Scientist: The target is the bacterial toxin 35 domain-containing protein from Staphylococcus aureus.

Target sequence: MQLKHMKKATQTAIKTKSFGKVLPSVANLGVNKRKHILASKHNWNKVTKNNWKDVSKVMSHVMRYGKQSRYKKSAYQKTLVMSGRTVVITYTRKNGNIYISNGWVK

Starting nanobody, numbered sequentially: QVQLQESGGGLVQAGGSLRLSCAKSGRTYDIYVYGWFRQAPGKEREFVAAIVLDIGITNYADSVKGRFTILRDKGMNTAYLQMNSLEPEDTAVYYCAALALDESTLDENLFWGQGTQVTVSS

The predicted pose of the binder on its target:
Amino acid sequence: MQLKHMKKATQTAIKTKSFGKVLPSVANLGVNKRKHILASKHNWNKVTKNNWKDVSKVMSHVMRYGKQSRYKKSAYQKTLVMSGRTVVITYTRKNGNIYISNGWVK
Amino acid sequence: QVQLQESGGGLVQAGGSLRLSCAKSGRTYDIYVYGWFRQAPGKEREFVAAIVLDIGITNYADSVKGRFTILRDKGMNTAYLQMNSLEPEDTAVYYCAALALDESTLDENLFWGQGTQVTVSS
Repeated sequence: MQLKHMKKATQTAIKTKSFGKVLPSVANLGVNKRKHILASKHNWNKVTKNNWKDVSKVMSHVMRYGKQSRYKKSAYQKTLVMSGRTVVITYTRKNGNIYISNGWVK
Repeated sequence: QVQLQESGGGLVQAGGSLRLSCAKSGRTYDIYVYGWFRQAPGKEREFVAAIVLDIGITNYADSVKGRFTILRDKGMNTAYLQMNSLEPEDTAVYYCAALALDESTLDENLFWGQGTQVTVSS
């Protein structure tokens, strides 16, 4: 019961599209990964400006508030609906730590 | 480890005000929600208020809307509950709670304080 009420507050935050700080797991992505994620085919412009500053904030927001599910064999994803579009971030876990693989807007 | 310590409880007459504080200490986590809960004798712990730290969005139980305000200090590890127009029915132990993510694993953790007594007399 208590966790439900705490999480209800986060659902309200999801609607506002106000973004917090960039998470270390996103901020520390290397140049090649950033270029891959920012590719025009990934449609970031549907939810934010297509540059690393703005995209990394959206990615961090999705990692905080998005719904986790399985993506492929050994990978996970977090998804969140923003501006009527689904944002997807994929990642793996190693020794509990998160390693982001990719992100896009459906 | 995140540790939460409440303060500011006490005895107050009906119609009065109190401000509760919740100080976080210990290891750095990405705390993203503070909440306040309360438990009166013989009753289950019930939700009072919550605030999302990075954007300031709040949620309140119907019984306290318009009378209680949850606040945060964004630059510090402190949340507050301003309680106005207190009624005897507000008498309870008040608990601070924090919902946090480990910055590396993103494991979600719920932390609780030990509680502070608020007693509202007629």

Colleague: Every structure and binding effect here is computed, and none of these binders has been made or tested.

Scientist: What happens with Gly35→Tyr in CDR1, Asp54→Ser in CDR2 and Glu108→Thr in CDR3?

Colleague: The variant is a poorer predicted binder than the start, which remains the reference. Gly35 grazes the target's Met6, Asp54 lies against its Gly20, and Glu108 forms a salt bridge with its Lys7. Threonine cannot keep that charge pairing and tyrosine adds bulk, but the variant's placement is uncertain and no single change can be blamed.

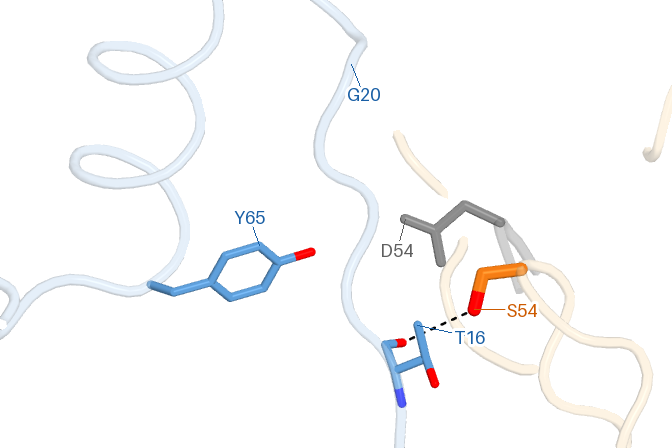
Asp54→Ser near the target's Thr16, Gly20 and Tyr65, with the old side chain gray, the new one orange and target residues blue. In every panel, a dashed line is a polar contact in that particular model; only those that persist from model to model count as bonds in the text.

Scientist: And Tyr34→Met in CDR1 with Val52→Asn in CDR2?

Colleague: That gives a better predicted binder, and it becomes the reference. Position 52 trades packing on the target's Ala9 for a hydrogen bond to its Tyr65, which an amide can make and valine's side chain cannot. Position 34 only brushes target Met6 either way. The binder's Tyr32, Val33 and Asn59 also gain packing on target Arg64, Ala9 and Lys8, respectively. The hydrogen bond plausibly helps, though neither change is isolated.

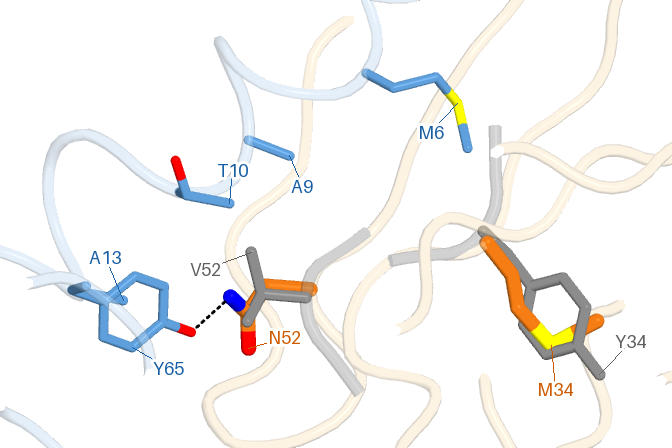
Val52→Asn and Tyr34→Met with the target's Met6, Ala9 and Tyr65.

Scientist: What about Leu99→Tyr and Thr105→Tyr, both in CDR3?

Colleague: Together they make a poorer predicted binder. In the reference, Leu99 packs against the target's helical Met6, while Thr105 rests on its Gly96 and makes a backbone hydrogen bond to its Arg93. Aromatic rings may crowd either spot, but there is no reliable model of the new contacts.

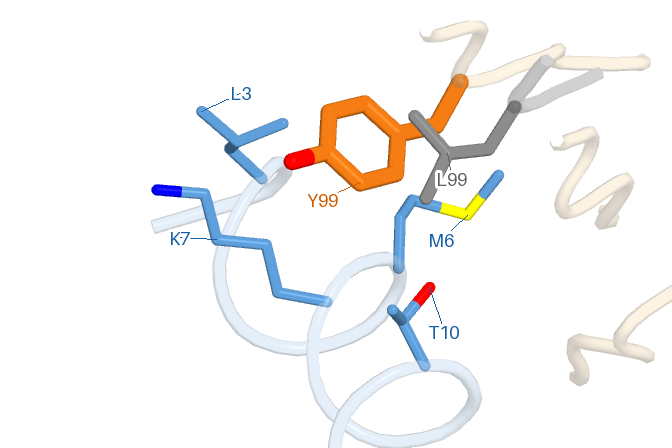
Leu99→Tyr beside the target's Leu3, Met6, Lys7 and Thr10.

Scientist: How does Leu101→Asp in CDR3 fare?

Colleague: It is a far poorer predicted binder. Leu101 packs against the target's Arg64, so a salt bridge might seem possible, yet the variant finds no convincing position on the target. I infer that this spot needs leucine's nonpolar surface more than a complementary charge.

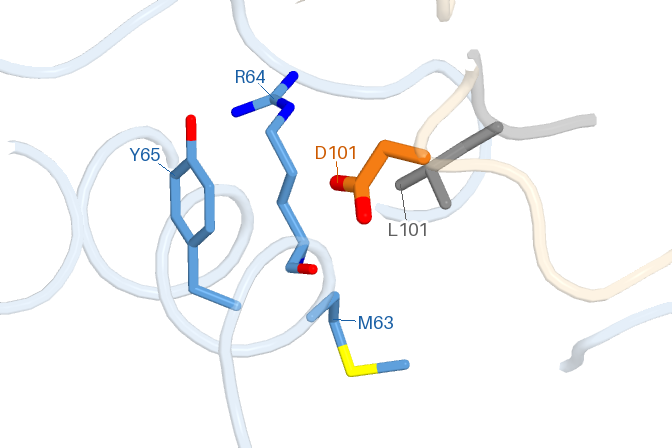
Leu101→Asp, laid onto the earlier design's pose, near the target's Met63, Arg64 and Tyr65.

Scientist: And Leu99→Val alone?

Colleague: Again a much poorer predicted binder, with no dependable arrangement of the complex. Valine is still hydrophobic, but it is shorter and branches next to the backbone, so it may not reach the target's Met6 as leucine does. With the tyrosine variant, this suggests that shape matters here.

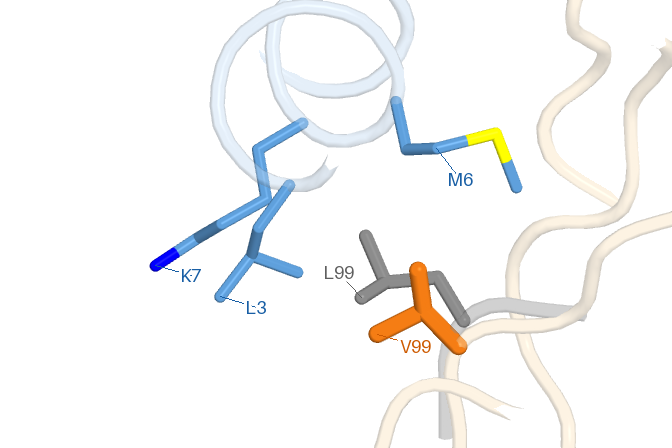
Leu99→Val beside the target's Leu3, Met6 and Lys7.

Scientist: What do Val33→Leu in CDR1, and Leu106→Gly and Glu108→Lys in CDR3, do?

Colleague: They yield a far better predicted binder, and all three enter the reference. Leu33 keeps valine's packing on the target's Met6 and Ala9. Position 106 gives up packing on target Met63 and Ile98, and its backbone now hydrogen-bonds to target Lys78. Position 108 loses the salt bridge to target Lys7; instead, the lysine lies along target Tyr65 and hydrogen-bonds to the backbone of that residue and Gly66.

Elsewhere, the binder's Leu101 shifts from target Arg64 to Met63, Glu103 gains packing on target Leu23, and Tyr32 bonds to the backbone of target Arg64. Tyr32 and Ala97 lose contact with target Thr10 and Met6, respectively. Glycine's flexibility may let the loop resettle, but the credit belongs to the set.

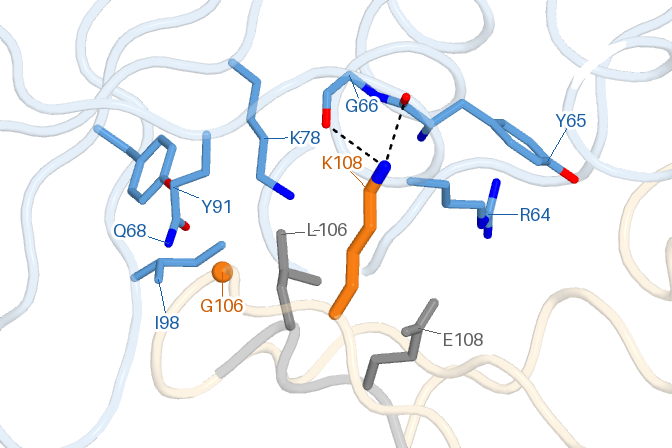
Glu108→Lys and Leu106→Gly with the target's Tyr65, Gly66, Lys78 and Ile98.

Scientist: What about Asp54→Phe and Asn59→Val in CDR2?

Colleague: The pair is a far poorer predicted binder. Asp54 now sits against the target's Gly20 and hydrogen-bonds to its Tyr65, while Asn59 only skims its Lys8, Ala9 and Thr12. Phenylalanine cannot supply that side-chain bond, a possible cause, though the variant's geometry is unresolved.

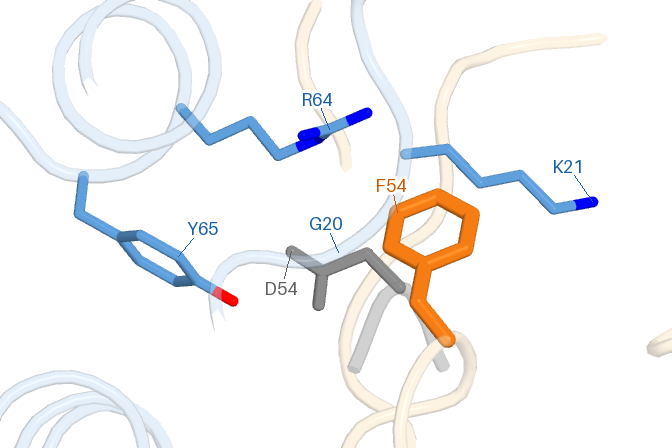
Asp54→Phe near the target's Gly20, Lys21, Arg64 and Tyr65.

Scientist: And Asp30→Gln in CDR1 with Glu103→Phe in CDR3?

Colleague: This is a markedly poorer predicted binder, without a trustworthy fit. Both acids pack on the target's Leu23. Asp30 also forms a salt bridge with its Arg64, and Glu103 hydrogen-bonds to its Ser25 and pairs backbone to backbone with its Ile98. Losing either carboxylate could be responsible.

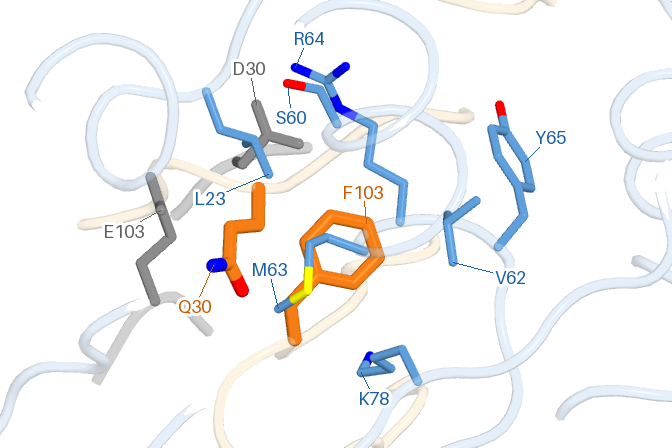
Glu103→Phe and Asp30→Gln, laid onto the earlier design's pose, near the target's Leu23, Met63, Arg64 and Lys78.

Scientist: How about Asp54→Tyr, Leu101→Tyr and, also in CDR3, Ser104→Gly?

Colleague: A far poorer predicted binder results. In the reference, Asp54 bonds to the target's Tyr65, Leu101 packs against its Leu23 and Met63, and Ser104 touches its Gly96. The rings add bulk and glycine may loosen the loop, but the complex is too uncertain to separate these effects.

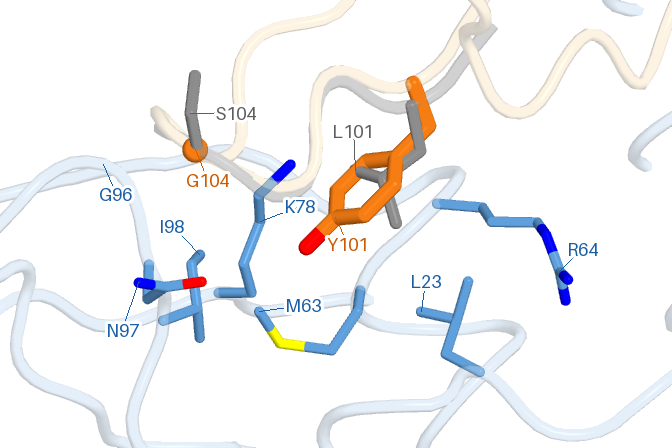
Leu101→Tyr and Ser104→Gly with the target's Leu23, Met63, Gly96 and Ile98.

Scientist: What comes of Ile57→Phe and Asn59→Leu in CDR2, plus Gly106→Val?

Colleague: That combination is a much poorer predicted binder, and its docking is unclear. Ile57 packs on the target's Thr12 and Thr16, with Asn59 making only glancing contact nearby. Gly106 makes the backbone bond to target Lys78, and a branched valine might disfavor the conformation this requires, though the other changes could matter as much.

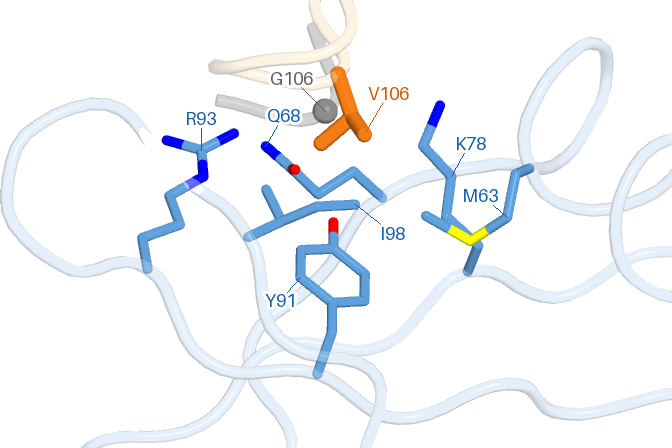
Gly106→Val near the target's Met63, Gln68, Lys78 and Arg93.

Scientist: And Asn52→Tyr, Asn59→Ile and Ser104→Leu?

Colleague: They too produce a far poorer predicted binder. Small polar residues give way to larger, greasier ones: Asn52 at its hydrogen bond with the target's Tyr65, Asn59 beside its Ala9, and Ser104 against its Gly96. Crowding is plausible, but no credible structure shows it.

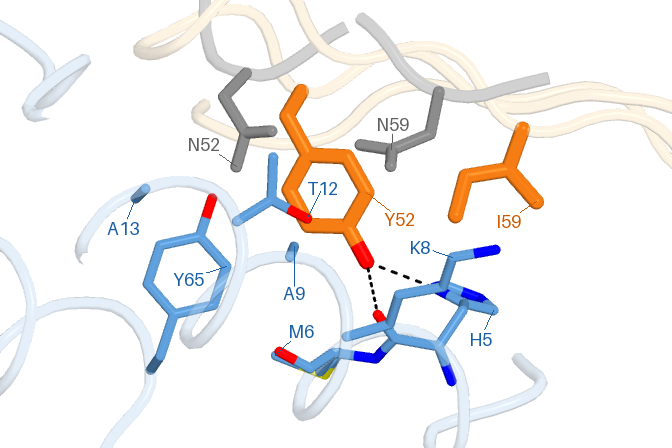
Asn52→Tyr and Asn59→Ile with the target's Lys8, Ala9, Thr12 and Tyr65.

Scientist: What about Asp30→Trp, with Asp107→Thr and Lys108→Val in CDR3?

Colleague: The variant is a far poorer predicted binder and cannot be placed with confidence. It removes the charges behind Asp30's salt bridge to target Arg64 and Asp107's to target Arg93. Asp107 also hydrogen-bonds to target Gln68. Valine, meanwhile, lacks the length and amino group with which Lys108 can reach the target backbone at Tyr65 and Gly66. Any of these could contribute.

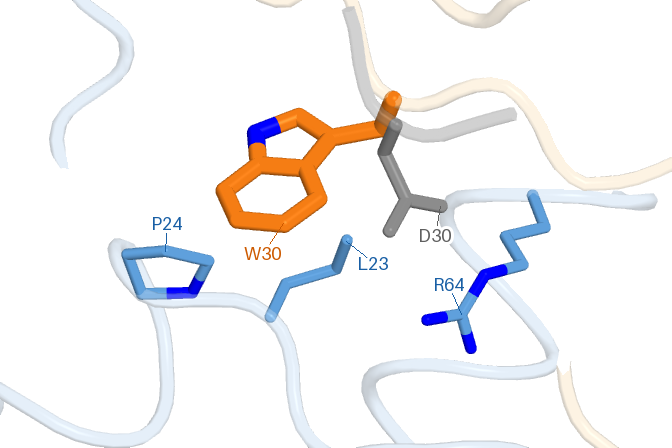
Asp30→Trp near the target's Leu23, Pro24 and Arg64.

Scientist: And Ile55→Phe in CDR2 with Glu103→Trp?

Colleague: Those make a considerably poorer predicted binder, with no well-defined complex. Ile55 nestles against the target's Ala13, Ser18 and Phe19, where a rigid ring may not fit. Tryptophan also removes the carboxylate of Glu103 beside target Ser25. Both variants with an aromatic at 103 lose ground, although each carries another change.

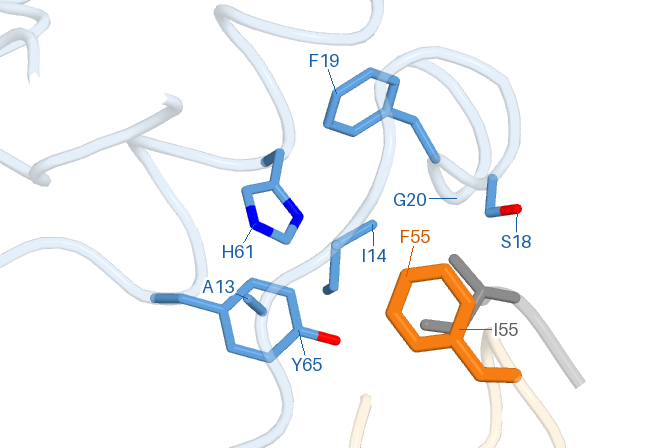
Ile55→Phe among the target's Ala13, Ser18, Phe19 and Tyr65.

Scientist: How does Asn109→Leu in CDR3 do?

Colleague: It is a better predicted binder and becomes the reference. Neither side chain makes steady contact with the target, so direct contacts do not explain the gain. New packing appears elsewhere: the binder's Leu33 on target Thr10, and framework Arg45 and Phe47 on target Met1 and Lys8, respectively. An indirect effect on loop shape is possible.

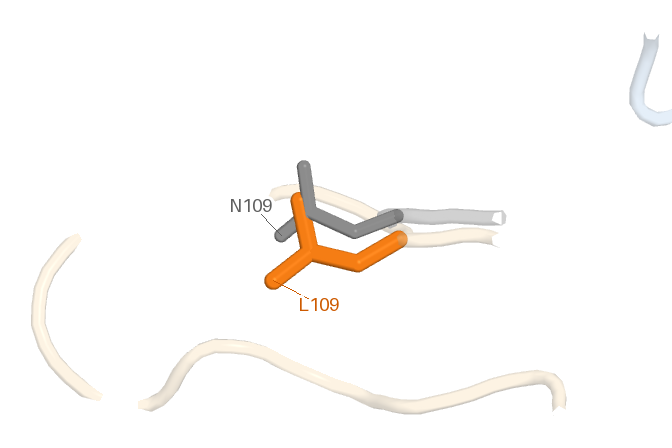
Asn109→Leu, with no target residue close enough to be drawn.

Scientist: What about Leu33→Gly, Ser104→Asp and, in CDR3, Leu110→Pro?

Colleague: The result is a far poorer predicted binder of uncertain orientation. Leu33 covers the target's Ala9 and Thr10, and Leu110 its Met1, Leu3 and Met6. Glycine and proline would probably shed much of that packing and alter the backbone, while aspartate puts a charge beside target Gly96. Their shares are unknown.

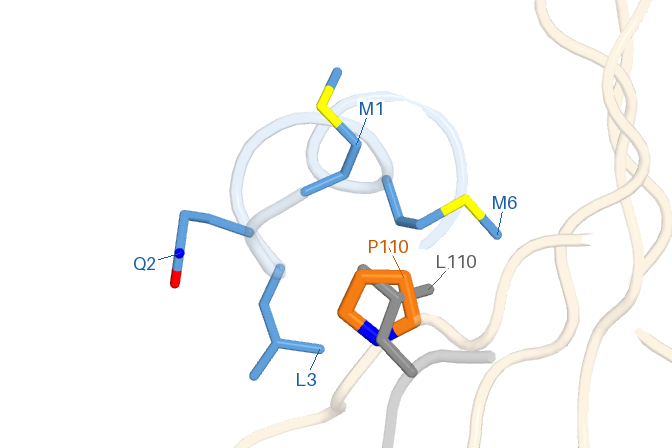
Leu110→Pro, laid onto the earlier design's pose, near the target's Met1, Gln2, Leu3 and Met6.

Scientist: And Leu101→Thr by itself?

Colleague: That is a much poorer predicted binder, again lacking a reliable pose. Leucine packs against the target's hydrophobic Leu23 and Met63. Threonine, like aspartate earlier, is shorter and more polar, and probably fills the site inadequately.

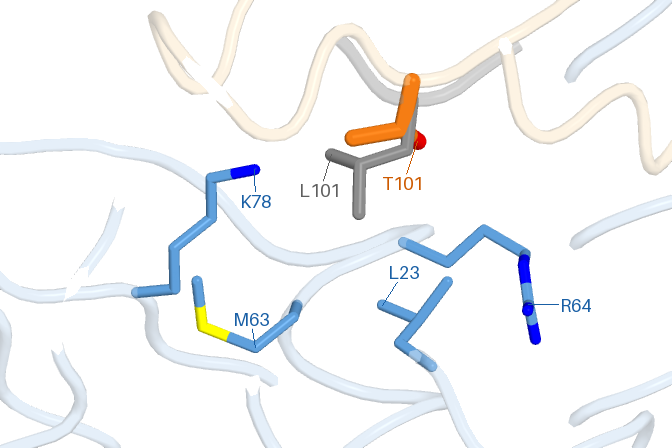
Leu101→Thr near the target's Leu23, Met63, Arg64 and Lys78.

Scientist: What about Leu101→Tyr by itself?

Colleague: It is a poorer predicted binder, though by less than threonine. The ring keeps the packing on target Leu23 and Met63 and adds Arg64. However, the binder's Asp30 loses contact with target Leu23, Leu33 with target Thr10, and Glu103 loses its backbone bond to target Ile98. The extra bulk seems to preserve local packing while displacing other parts of the binder.

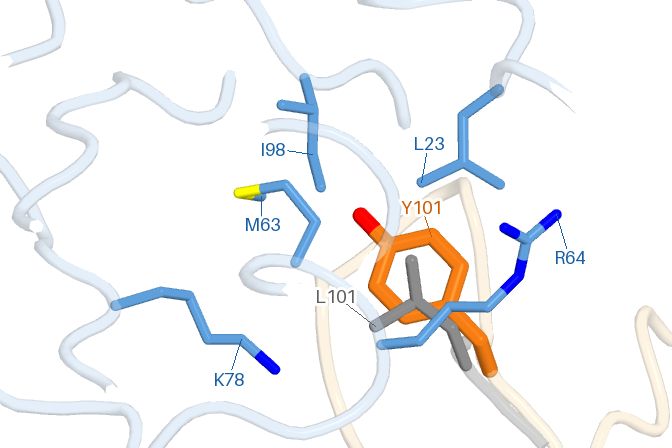
Leu101→Tyr with the target's Leu23, Met63, Arg64 and Ile98.

Scientist: Which design is best overall?

Colleague: The one carrying Val33→Leu, Tyr34→Met, Val52→Asn, Leu106→Gly, Glu108→Lys and Asn109→Leu. It is a far better predicted binder than the start, with a confidently modelled interface.

Final sequence: QVQLQESGGGLVQAGGSLRLSCAKSGRTYDIYLMGWFRQAPGKEREFVAAINLDIGITNYADSVKGRFTILRDKGMNTAYLQMNSLEPEDTAVYYCAALALDESTGDKLLFWGQGTQVTVSS

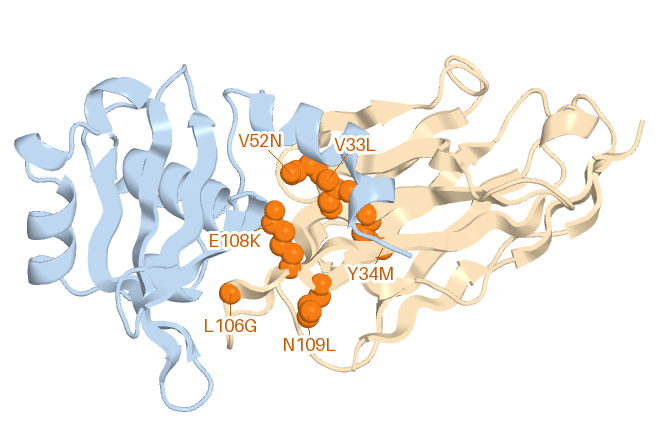
The whole final complex, with the target pale blue, the binder pale orange and side chains that differ from the start as orange spheres.

Scientist: So what does this target want from a binder?

Colleague: The predictions favor well-fitted aliphatic side chains surrounded by specific polar contacts. Single changes give the clearest evidence: leucine at binder position 99 against target Met6, leucine at 101 against target Leu23 and Met63, and leucine at 109, which appears to act indirectly. The binder's Leu33 and Leu110 also cover the target's N-terminal region, with Ile55 and Ile57 just beyond.

The polar preferences rest on combined changes and modelled contacts. They favor the binder's Asp30 and Asp107 opposite target Arg64 and Arg93, Glu103 at target Ser25, and Asp54 by target Gly20 and Lys21. The binder's Tyr32, Asn52 and Lys108 hydrogen-bond around target Arg64 to Gly66, and Gly106 offers its backbone to target Lys78.

They argue against shortening Leu99, making 101 small and polar or aromatic, and swapping those polar residues for bulky or hydrophobic ones. Every variant that introduces an aromatic ring is a poorer predicted binder than its reference.